Client: The surface in question is the patch of a Toprim domain-containing protein from Candidatus Altarchaeota that a nanobody is meant to cover. Toprim domains are best known from topoisomerases and primases. Here are the two chains, each numbered sequentially from its first residue.
Target sequence: MGAMKDKQDILEEFLESLDCPIIVEGRRDAEALMKLDVDEGDIVVLNKGQSLLETVEALQDCSEVIILTDMDRAGKVLRKKLLKMMGAYGIHEKRRPRELFSQLRLSHVEGL
Starting binder sequence: EVQLVESGGGLVQAGGSLRLSCVASGILASNVLMAWYRQPPGNERDWVATIKRDRTKYADSVKGRFTVSRDNAKNTLYLQMNSLEPEDTATYYCWDLNINIWGQGTLVTVSS

Here is the predicted structure of the unmutated complex.
Amino acid sequence: MGAMKDKQDILEEFLESLDCPIIVEGRRDAEALMKLDVDEGDIVVLNKGQSLLETVEALQDCSEVIILTDMDRAGKVLRKKLLKMMGAYGIHEKRRPRELFSQLRLSHVEGL
Amino acid sequence: EVQLVESGGGLVQAGGSLRLSCVASGILASNVLMAWYRQPPGNERDWVATIKRDRTKYADSVKGRFTVSRDNAKNTLYLQMNSLEPEDTATYYCWDLNINIWGQGTLVTVSS
Repeated sequence: MGAMKDKQDILEEFLESLDCPIIVEGRRDAEALMKLDVDEGDIVVLNKGQSLLETVEALQDCSEVIILTDMDRAGKVLRKKLLKMMGAYGIHEKRRPRELFSQLRLSHVEGL
Repeated sequence: EVQLVESGGGLVQAGGSLRLSCVASGILASNVLMAWYRQPPGNERDWVATIKRDRTKYADSVKGRFTVSRDNAKNTLYLQMNSLEPEDTATYYCWDLNINIWGQGTLVTVSS
């Protein structure tokens, strides 16, 4: 039953869903994912000022990427900017991992 | 902290070849997801190539002429540039996307 899923089940499904590049806001977010055995090579640490477009350009061979910017207002703004740029390159967001992350009631990936 | 240092740039005649190196120093980076960019004089930086693990993707303008490779024992990423054209003149940068670190660049000048 979905309403009775416990936190461990959600975390397991979240980790299993991480099968394409994962954009995070900072190195501490990347460290948190690596402690949970996410491959460092799948993690992309965002350069928030200058290089959002360059990040997207470098990933243009990918059909899907995961966006795990912070769940606060600033992180949601970053996600919206990324989605707009990704659209120009035909890169789609894999949304399920962010949806599962939001069910963990954490504000940022570092909190894992 | 990790630094990336590019080298191997210089003056070369059209039709010639150069091999650029990007050496990681300091704390060992994964070097799993990396890219080459170039900035022609007076222009914005352009994507050249991305390597993820063993897979590479190239900009159309360099396909068949440029090859990315790596030597993990030396923490070095290479860009072999063949059949150089004057429009390849640029400062070439390497970028480690996993930790969001750029090198300082190496200048390649291709004379006609």
What does that surface offer a binder?

Consultant: A greasy centre with an acidic rim. The target's Ile43, Val44 and Val45 form a strand, with Pro21, Ala58 and Leu59 adding nonpolar surface nearby. Around them sit target acids: Asp39, Glu40, Asp42, Glu54, Glu57 and Asp61. Everything I say about structures and outcomes is a plausible but untested prediction from a structural model. For the starting nanobody, the model does not settle on a reliable placement, so its contacts can't be read.

Client: Begin with CDR3, the third binding loop. The first mutant carries Ile99→Val. What does it do?

Consultant: Ile99 has no dependable contacts to describe in the starting design. The mutant is a poorer predicted binder, so the starting design remains the incumbent. Val99 has no trustworthy placement either. The substitution only trims a nonpolar side chain, and the contacts do not explain the drop.

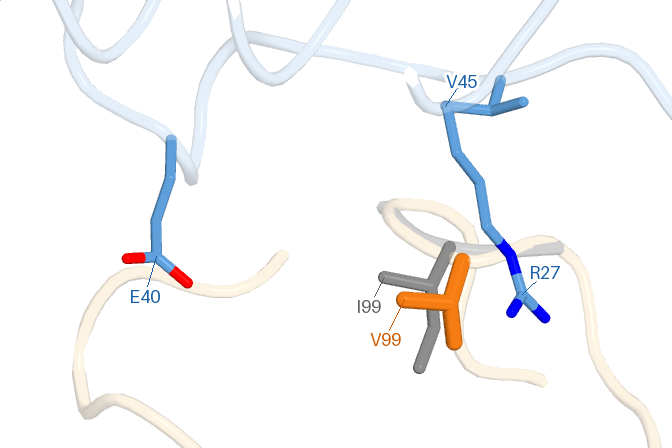
Ile99→Val in close-up, with the old side chain in gray, the new one in orange and target residues Arg27, Glu40 and Val45 in blue. These views use one predicted model apiece and draw its polar contacts as dashes; some don't hold up in repeat predictions, and the text doesn't count them.

Client: Next door, what about Asn98→Ala?

Consultant: This replaces a polar side chain with a small nonpolar one, again from a residue whose contacts are unresolved. The mutant ranks lower, and the incumbent stays. With no reliable placement for Ala98, the model gives no structural reason.

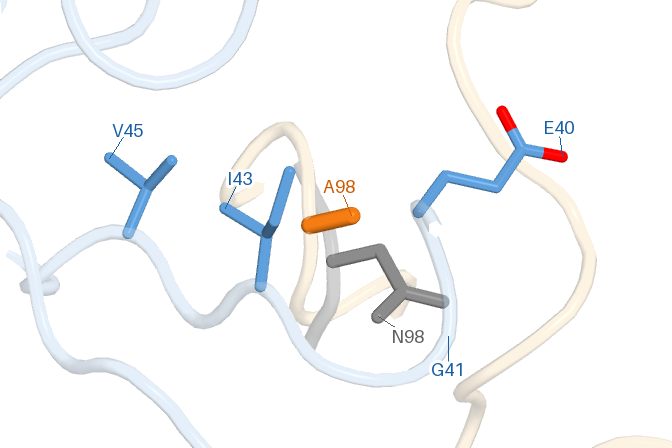
Asn98→Ala in close-up, with target residues Glu40, Gly41, Ile43 and Val45.

Client: And Asn98→Asp, which keeps the size but adds a negative charge?

Consultant: The starting point is the same: Asn98 with no settled contacts. The substitution is computed to be unfavorable and is not kept. Asp98 has no dependable pose. A negative charge may suit this acid-rimmed surface badly, but Ala98 also falls short without any charge, so that can't be the whole story.

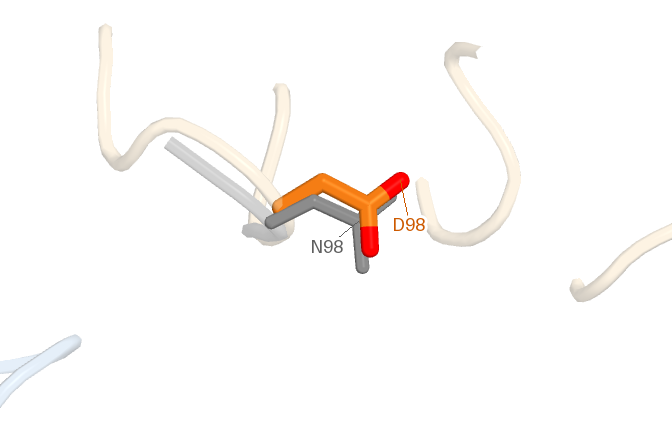
Asn98→Asp, with the old binder laid onto the new pose; no target residue is close enough to be drawn.

Client: Move to CDR1, the first loop. What happens with Val32→Arg?

Consultant: Val32 is nonpolar, and its surroundings are unresolved in the incumbent. With Arg32, the modelled interface improves, and this mutant becomes the incumbent. Arg32 forms a salt bridge with the target's Glu40. The likely reason is charge: Arg can pair with that acid, and Val cannot.

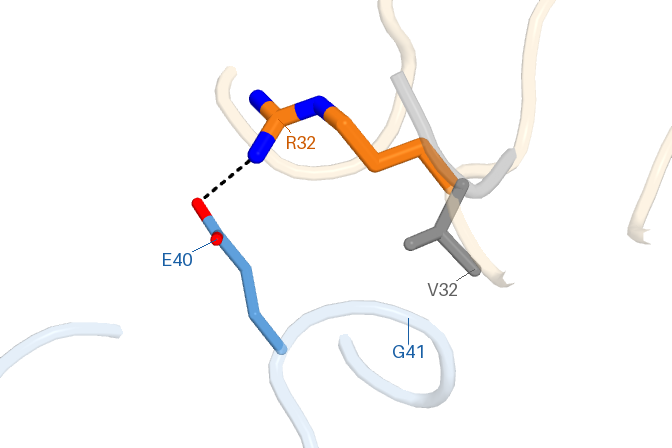
Val32→Arg in close-up, with target residues Glu40 and Gly41.

Client: Back in CDR3, how does Asn100→Ala fare?

Consultant: In the incumbent, Asn100 rests against the target's Val45 and Asn47, and its side chain hydrogen-bonds to the backbone of Leu46. Predicted binding is much weaker with Ala100, so the substitution is dropped. The new residue has no reliable placement. Ala is smaller and cannot make that side-chain hydrogen bond, which probably contributes to the loss.

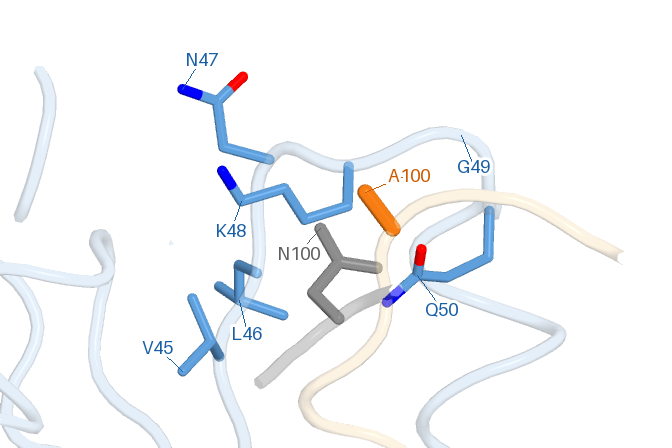
Asn100→Ala in close-up, with target residues Val45, Leu46, Asn47, Lys48, Gly49 and Gln50.

Client: Trp95→Tyr swaps one aromatic residue for another. Is that tolerated?

Consultant: Trp95, at the start of CDR3, lies across the target's Asn47, Glu54 and Thr55. The mutant is a far poorer predicted binder, and the incumbent holds. Tyr95 is not placed with any confidence. Since both residues are aromatic, the smaller size of Tyr is a reasonable suspect.

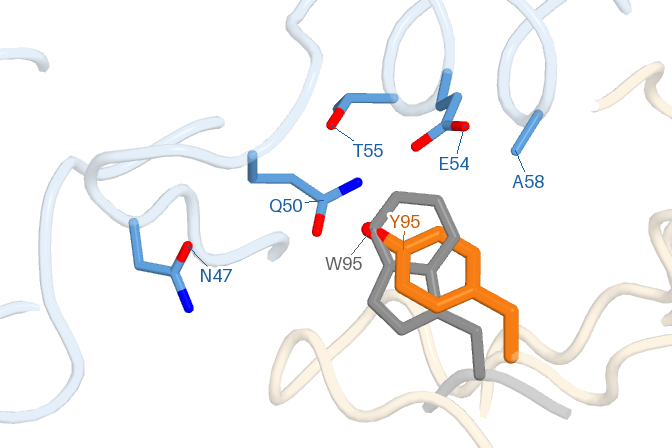
Trp95→Tyr in close-up, with target residues Asn47, Gln50, Glu54, Thr55 and Ala58.

Client: What does Leu33→Met do in CDR1?

Consultant: Leu33 only grazes the target's Gly41, Val44 and Leu59. With Met33, the modelled interface improves greatly, and the mutant is the new incumbent. Met33 sits snugly against Pro21, Asp42 and Val44. Elsewhere, binder Thr50 now contacts Ala58, Trp102 contacts Glu54, and the salt bridge to Asp42 passes from binder Lys52 to Arg53. Met's longer nonpolar side chain probably reaches this surface better.

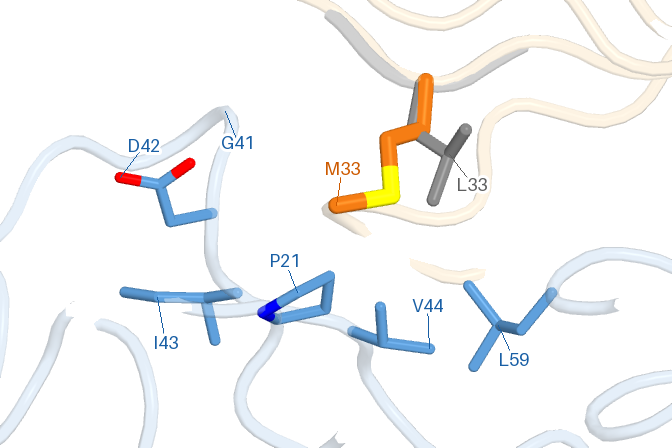
Leu33→Met in close-up, with target residues Pro21, Gly41, Asp42, Ile43, Val44 and Leu59.

Client: Now Arg32→Asn, at the position that was Val at the start?

Consultant: Arg32 holds its salt bridge with the target's Glu40. Losing it goes badly: the mutant ranks far lower and is set aside. Asn32 makes only slight contact with Glu40 and Gly41, and binder Trp102 loses its contact with Glu54. Asn is polar but uncharged, so the missing positive charge is the likeliest cause.

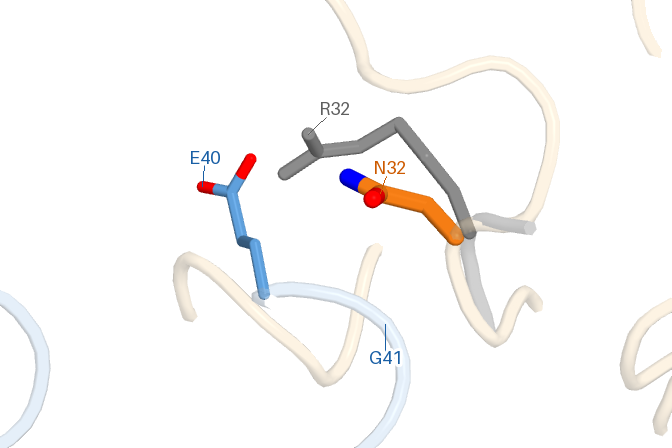
Arg32→Asn in close-up, with target residues Glu40 and Gly41.

Client: In CDR2, the second loop, what about Lys52→Tyr?

Consultant: In the current incumbent, Lys52 merely brushes the target's Cys62. The substitution is computed to be favorable and is carried forward. Tyr52 lies against Pro21 and Cys62 and hydrogen-bonds to Asp42, while binder Met33 picks up Leu59 and gives up Asp42. An aromatic ring with a hydroxyl plausibly suits a spot that is part nonpolar, part acidic.

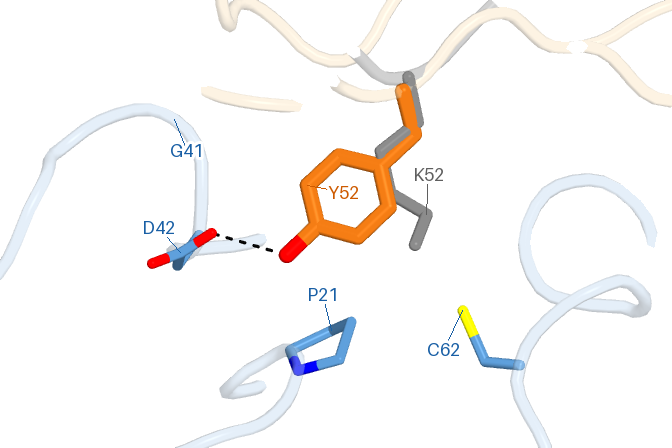
Lys52→Tyr in close-up, with target residues Pro21, Gly41, Asp42 and Cys62.

Client: One residue along, what does Arg53→Gly change?

Consultant: Arg53 makes salt bridges with two target acids, Asp39 and Asp42. Without its side chain, predicted binding is weaker, and the incumbent is unchanged. Gly53 keeps no lasting contact with the target. The simplest inference is that the lost positive charge matters here.

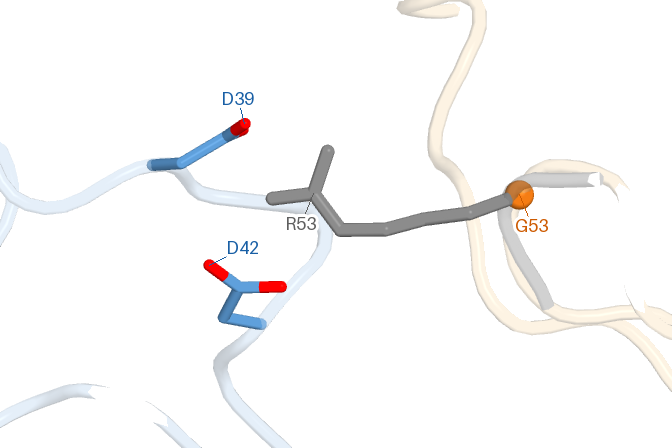
Arg53→Gly in close-up, with target residues Asp39 and Asp42.

Client: Asn100 again, this time Asn100→Leu. Does a larger nonpolar side chain suit it?

Consultant: Asn100 still touches the target's Val45 and Asn47 and hydrogen-bonds through its side chain to the backbone of Leu46. The modelled interface deteriorates sharply with Leu100, which is rejected. Leu100 does fill the space, touching Val45, Leu46 and Asn47. However, its nonpolar side chain cannot replace the hydrogen bond, a likely part of the cost. Binder Trp95 also loses Asn47, and the backbone of binder Ile99 loses its hydrogen bond to Arg27.

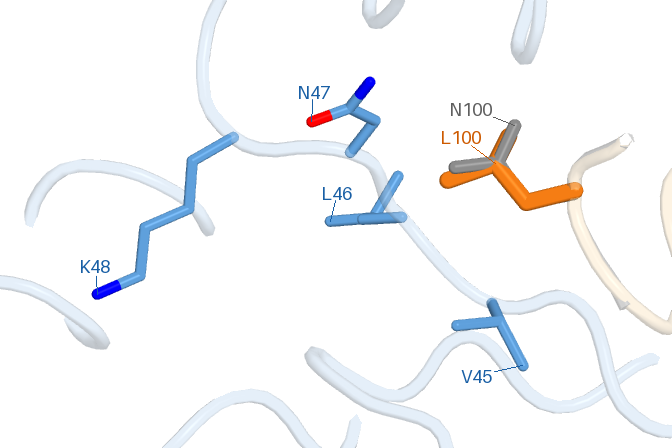
Asn100→Leu in close-up, with target residues Val45, Leu46, Asn47 and Lys48.

Client: The next mutant has two substitutions, Lys57→Leu in CDR2 and Leu97→Phe in CDR3. How do they do together?

Consultant: Lys57 lies against the target's Asp61. Leu97 touches Val44 and Ala58, and its backbone hydrogen-bonds with that of Val45. The pair is a much poorer predicted binder, and neither change is kept. Neither new residue has a dependable pose. Losing a positive charge beside Asp61 or adding bulk at position 97 could each be to blame; nothing here separates them.

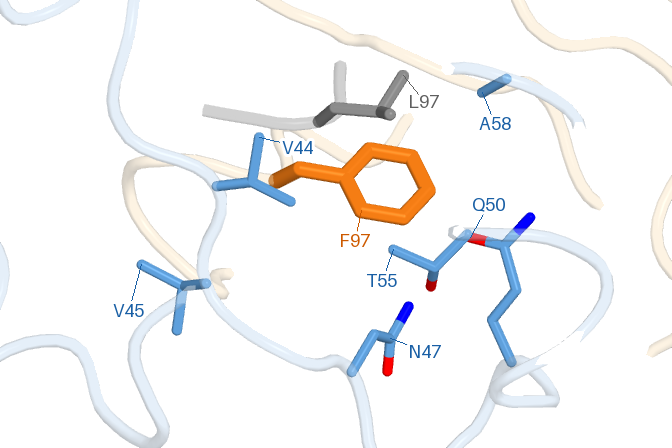
Leu97→Phe, from the mutant that also carries Lys57→Leu, with target residues Val44, Val45, Asn47, Gln50, Thr55 and Ala58.

Client: What if position 32 keeps its charge but changes shape, with Arg32→Lys?

Consultant: Arg32 is salt-bridged to the target's Glu40. The substitution is computed to be neutral: the mutant ranks level with the incumbent, which stays in place. Lys32 makes the same salt bridge, although binder Leu97 loses its contact with Ala58. The shared positive charge probably accounts for the similar result.

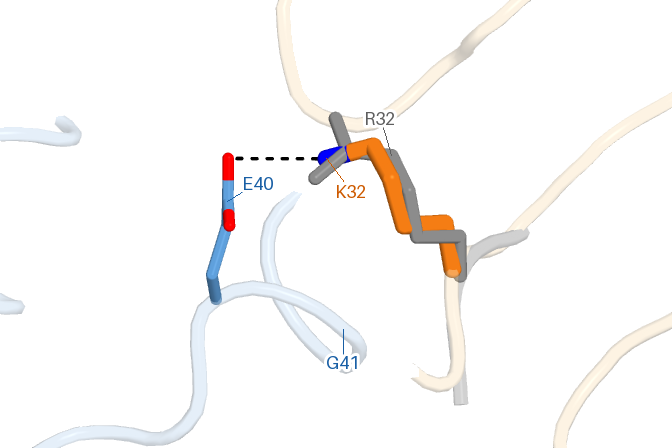
Arg32→Lys in close-up, with target residues Glu40 and Gly41.

Client: Another pair: Thr50→Pro in CDR2 with Ile99→Thr in CDR3. What is the prediction?

Consultant: Thr50 touches the target's Ala58 and hydrogen-bonds through its side chain to that residue's backbone. Ile99 uses its own backbone to hydrogen-bond to Arg27. Together the substitutions rank lower, and both are discarded. Pro50 still touches Ala58 but lacks the hydrogen bond, while Thr99 keeps the backbone bond to Arg27. Binder Asp46 also comes near Glu57, a like charge. Pro's inability to make the side-chain bond may contribute, but the two changes can't be judged apart.

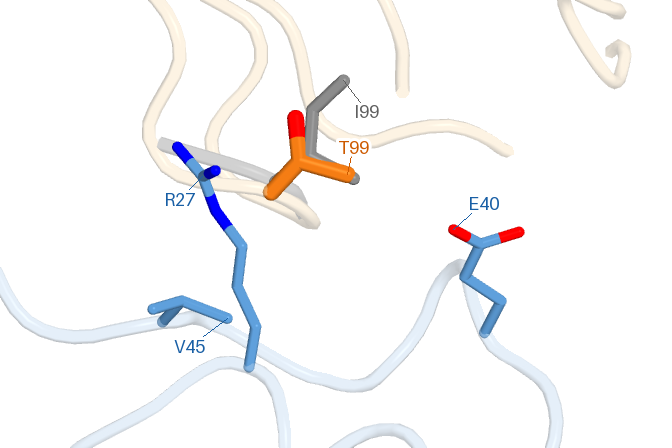
Ile99→Thr, from the mutant that also carries Thr50→Pro, with target residues Arg27, Glu40 and Val45.

Client: Would a polar residue work at position 33, as in Met33→Asn?

Consultant: Met33 lies against the target's Pro21, Val44 and Leu59. Predicted binding is far weaker with Asn33, so Met33 remains. The model finds no reliable placement for the new side chain. A polar group is probably a poor match for such a nonpolar setting.

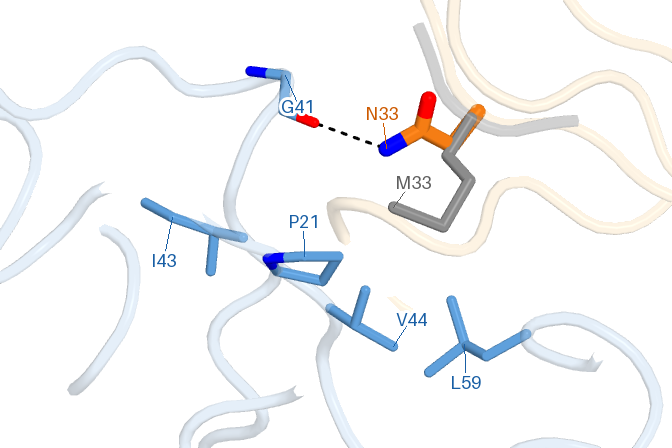
Met33→Asn in close-up, with target residues Pro21, Gly41, Ile43, Val44 and Leu59.

Client: And Thr50→Asn on its own?

Consultant: Thr50 has its contact with the target's Ala58 and the hydrogen bond to that backbone. The mutant is a poorer predicted binder, and the incumbent stands. Yet Asn50 retains both interactions and adds a hydrogen bond to Asp61. Binder Lys57 and Met33 gain contacts too, with Gln60 and Asp42. The contacts do not explain this result; they only warn that more of them need not mean a better design.

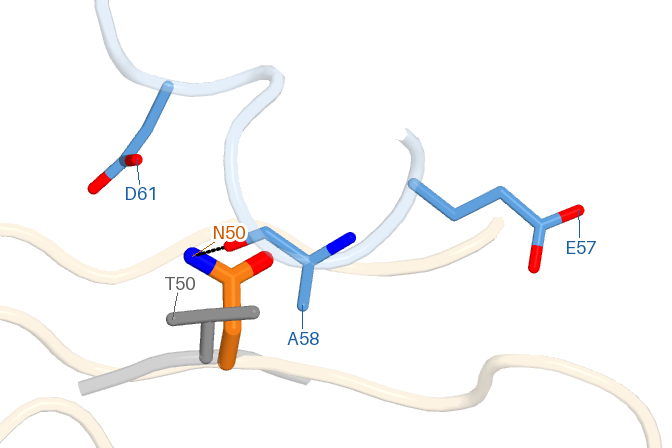
Thr50→Asn in close-up, with target residues Glu57, Ala58 and Asp61.

Client: Now Ala29→Gly in CDR1 together with Asn98→Ala in CDR3. What does this pair do?

Consultant: Ala29 has no lasting contact with the target. Asn98, now resolved, touches Glu40 and Gly41 and hydrogen-bonds through its side chain to the backbones of Glu40, Gly41 and Ile43. The modelled interface improves, and both substitutions enter the incumbent. That is hard to read from the contacts: Ala98 loses those hydrogen bonds and only skims Ala30, Met34, Glu40, Ile43 and Val45, while Gly29 just reaches Glu40. Arg32 does gain closer contact with Glu40, beyond its salt bridge. Neither change can take the credit alone, and Ala98 by itself ranks lower in the starting design.

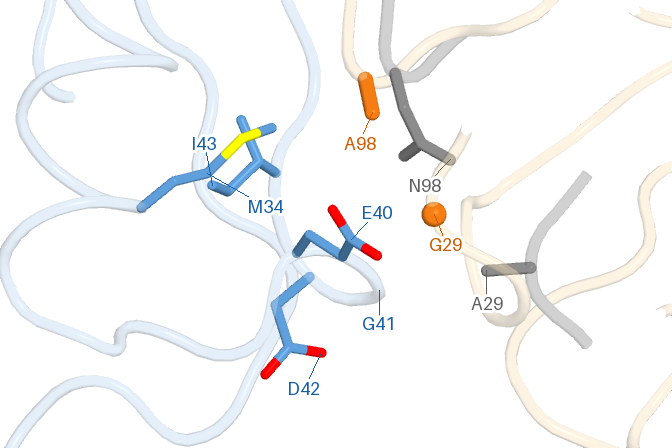
Asn98→Ala and Ala29→Gly in close-up, with target residues Met34, Glu40, Gly41, Asp42 and Ile43.

Client: What does Arg32→Gln do in this new setting?

Consultant: Arg32 both touches and salt-bridges the target's Glu40. The mutant is computed to be strongly unfavorable, and Arg32 is retained. Gln32 rests on Gly41 instead. Binder Asn31 loses its hydrogen bond to Asp39, although the backbone of Ser30 gains one to Glu40. Gln is long and polar but uncharged, so the lost charge again looks like the main problem.

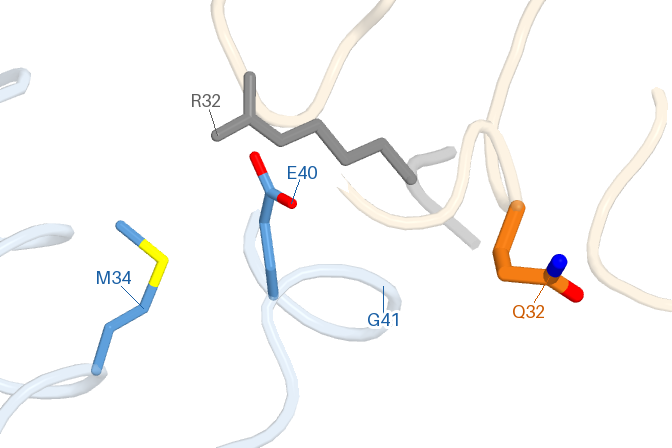
Arg32→Gln in close-up, with target residues Met34, Glu40 and Gly41.

Client: Which design stands as the overall best, then?

Consultant: The one carrying Ala29→Gly, Val32→Arg, Leu33→Met, Lys52→Tyr and Asn98→Ala. It ranks far higher than the starting design, and the model now places its interface with confidence.
Final binder sequence: EVQLVESGGGLVQAGGSLRLSCVASGILGSNRMMAWYRQPPGNERDWVATIYRDRTKYADSVKGRFTVSRDNAKNTLYLQMNSLEPEDTATYYCWDLAINIWGQGTLVTVSS

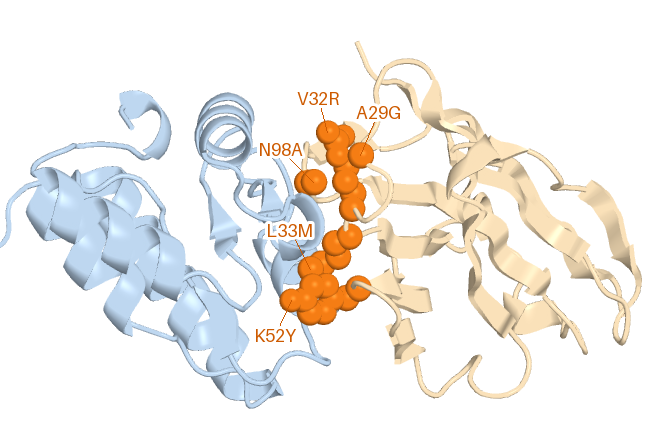
The whole final complex, with the target in pale blue, the binder in pale orange and the side chains that differ from the start as orange spheres.

Client: So what does this target want from a binder?

Consultant: The predictions favor positive charge at the acidic rim. Position 32 wants Arg or Lys facing Glu40; Val, Asn and Gln all do worse. Arg53 serves Asp39 and Asp42, and Gly is a poor substitute. Lys57 faces Asp61, but its only test is tied to a change at Leu97, so the need for either residue is less certain.

At the nonpolar centre, position 33 favors Met over Leu and strongly over Asn. Position 52 favors Tyr, which combines nonpolar contact with a hydrogen bond to Asp42. Trp95 looks hard to replace, since even Tyr fails there.

Some preferences are clearer than their causes. Asn100 outranks both Ala and Leu, yet its earlier hydrogen bond is absent from the final contacts, leaving only Val45. Thr50 is favored over Asn, and over Pro in a paired test. Ile99 does better than Val, and than Thr in that same pair. Ala98 helps only alongside Gly29 in the later design.

What to avoid, on these predictions, is removing charge opposite the acids, putting a polar side chain at position 33, shrinking Trp95, or judging a substitution by its number of contacts alone.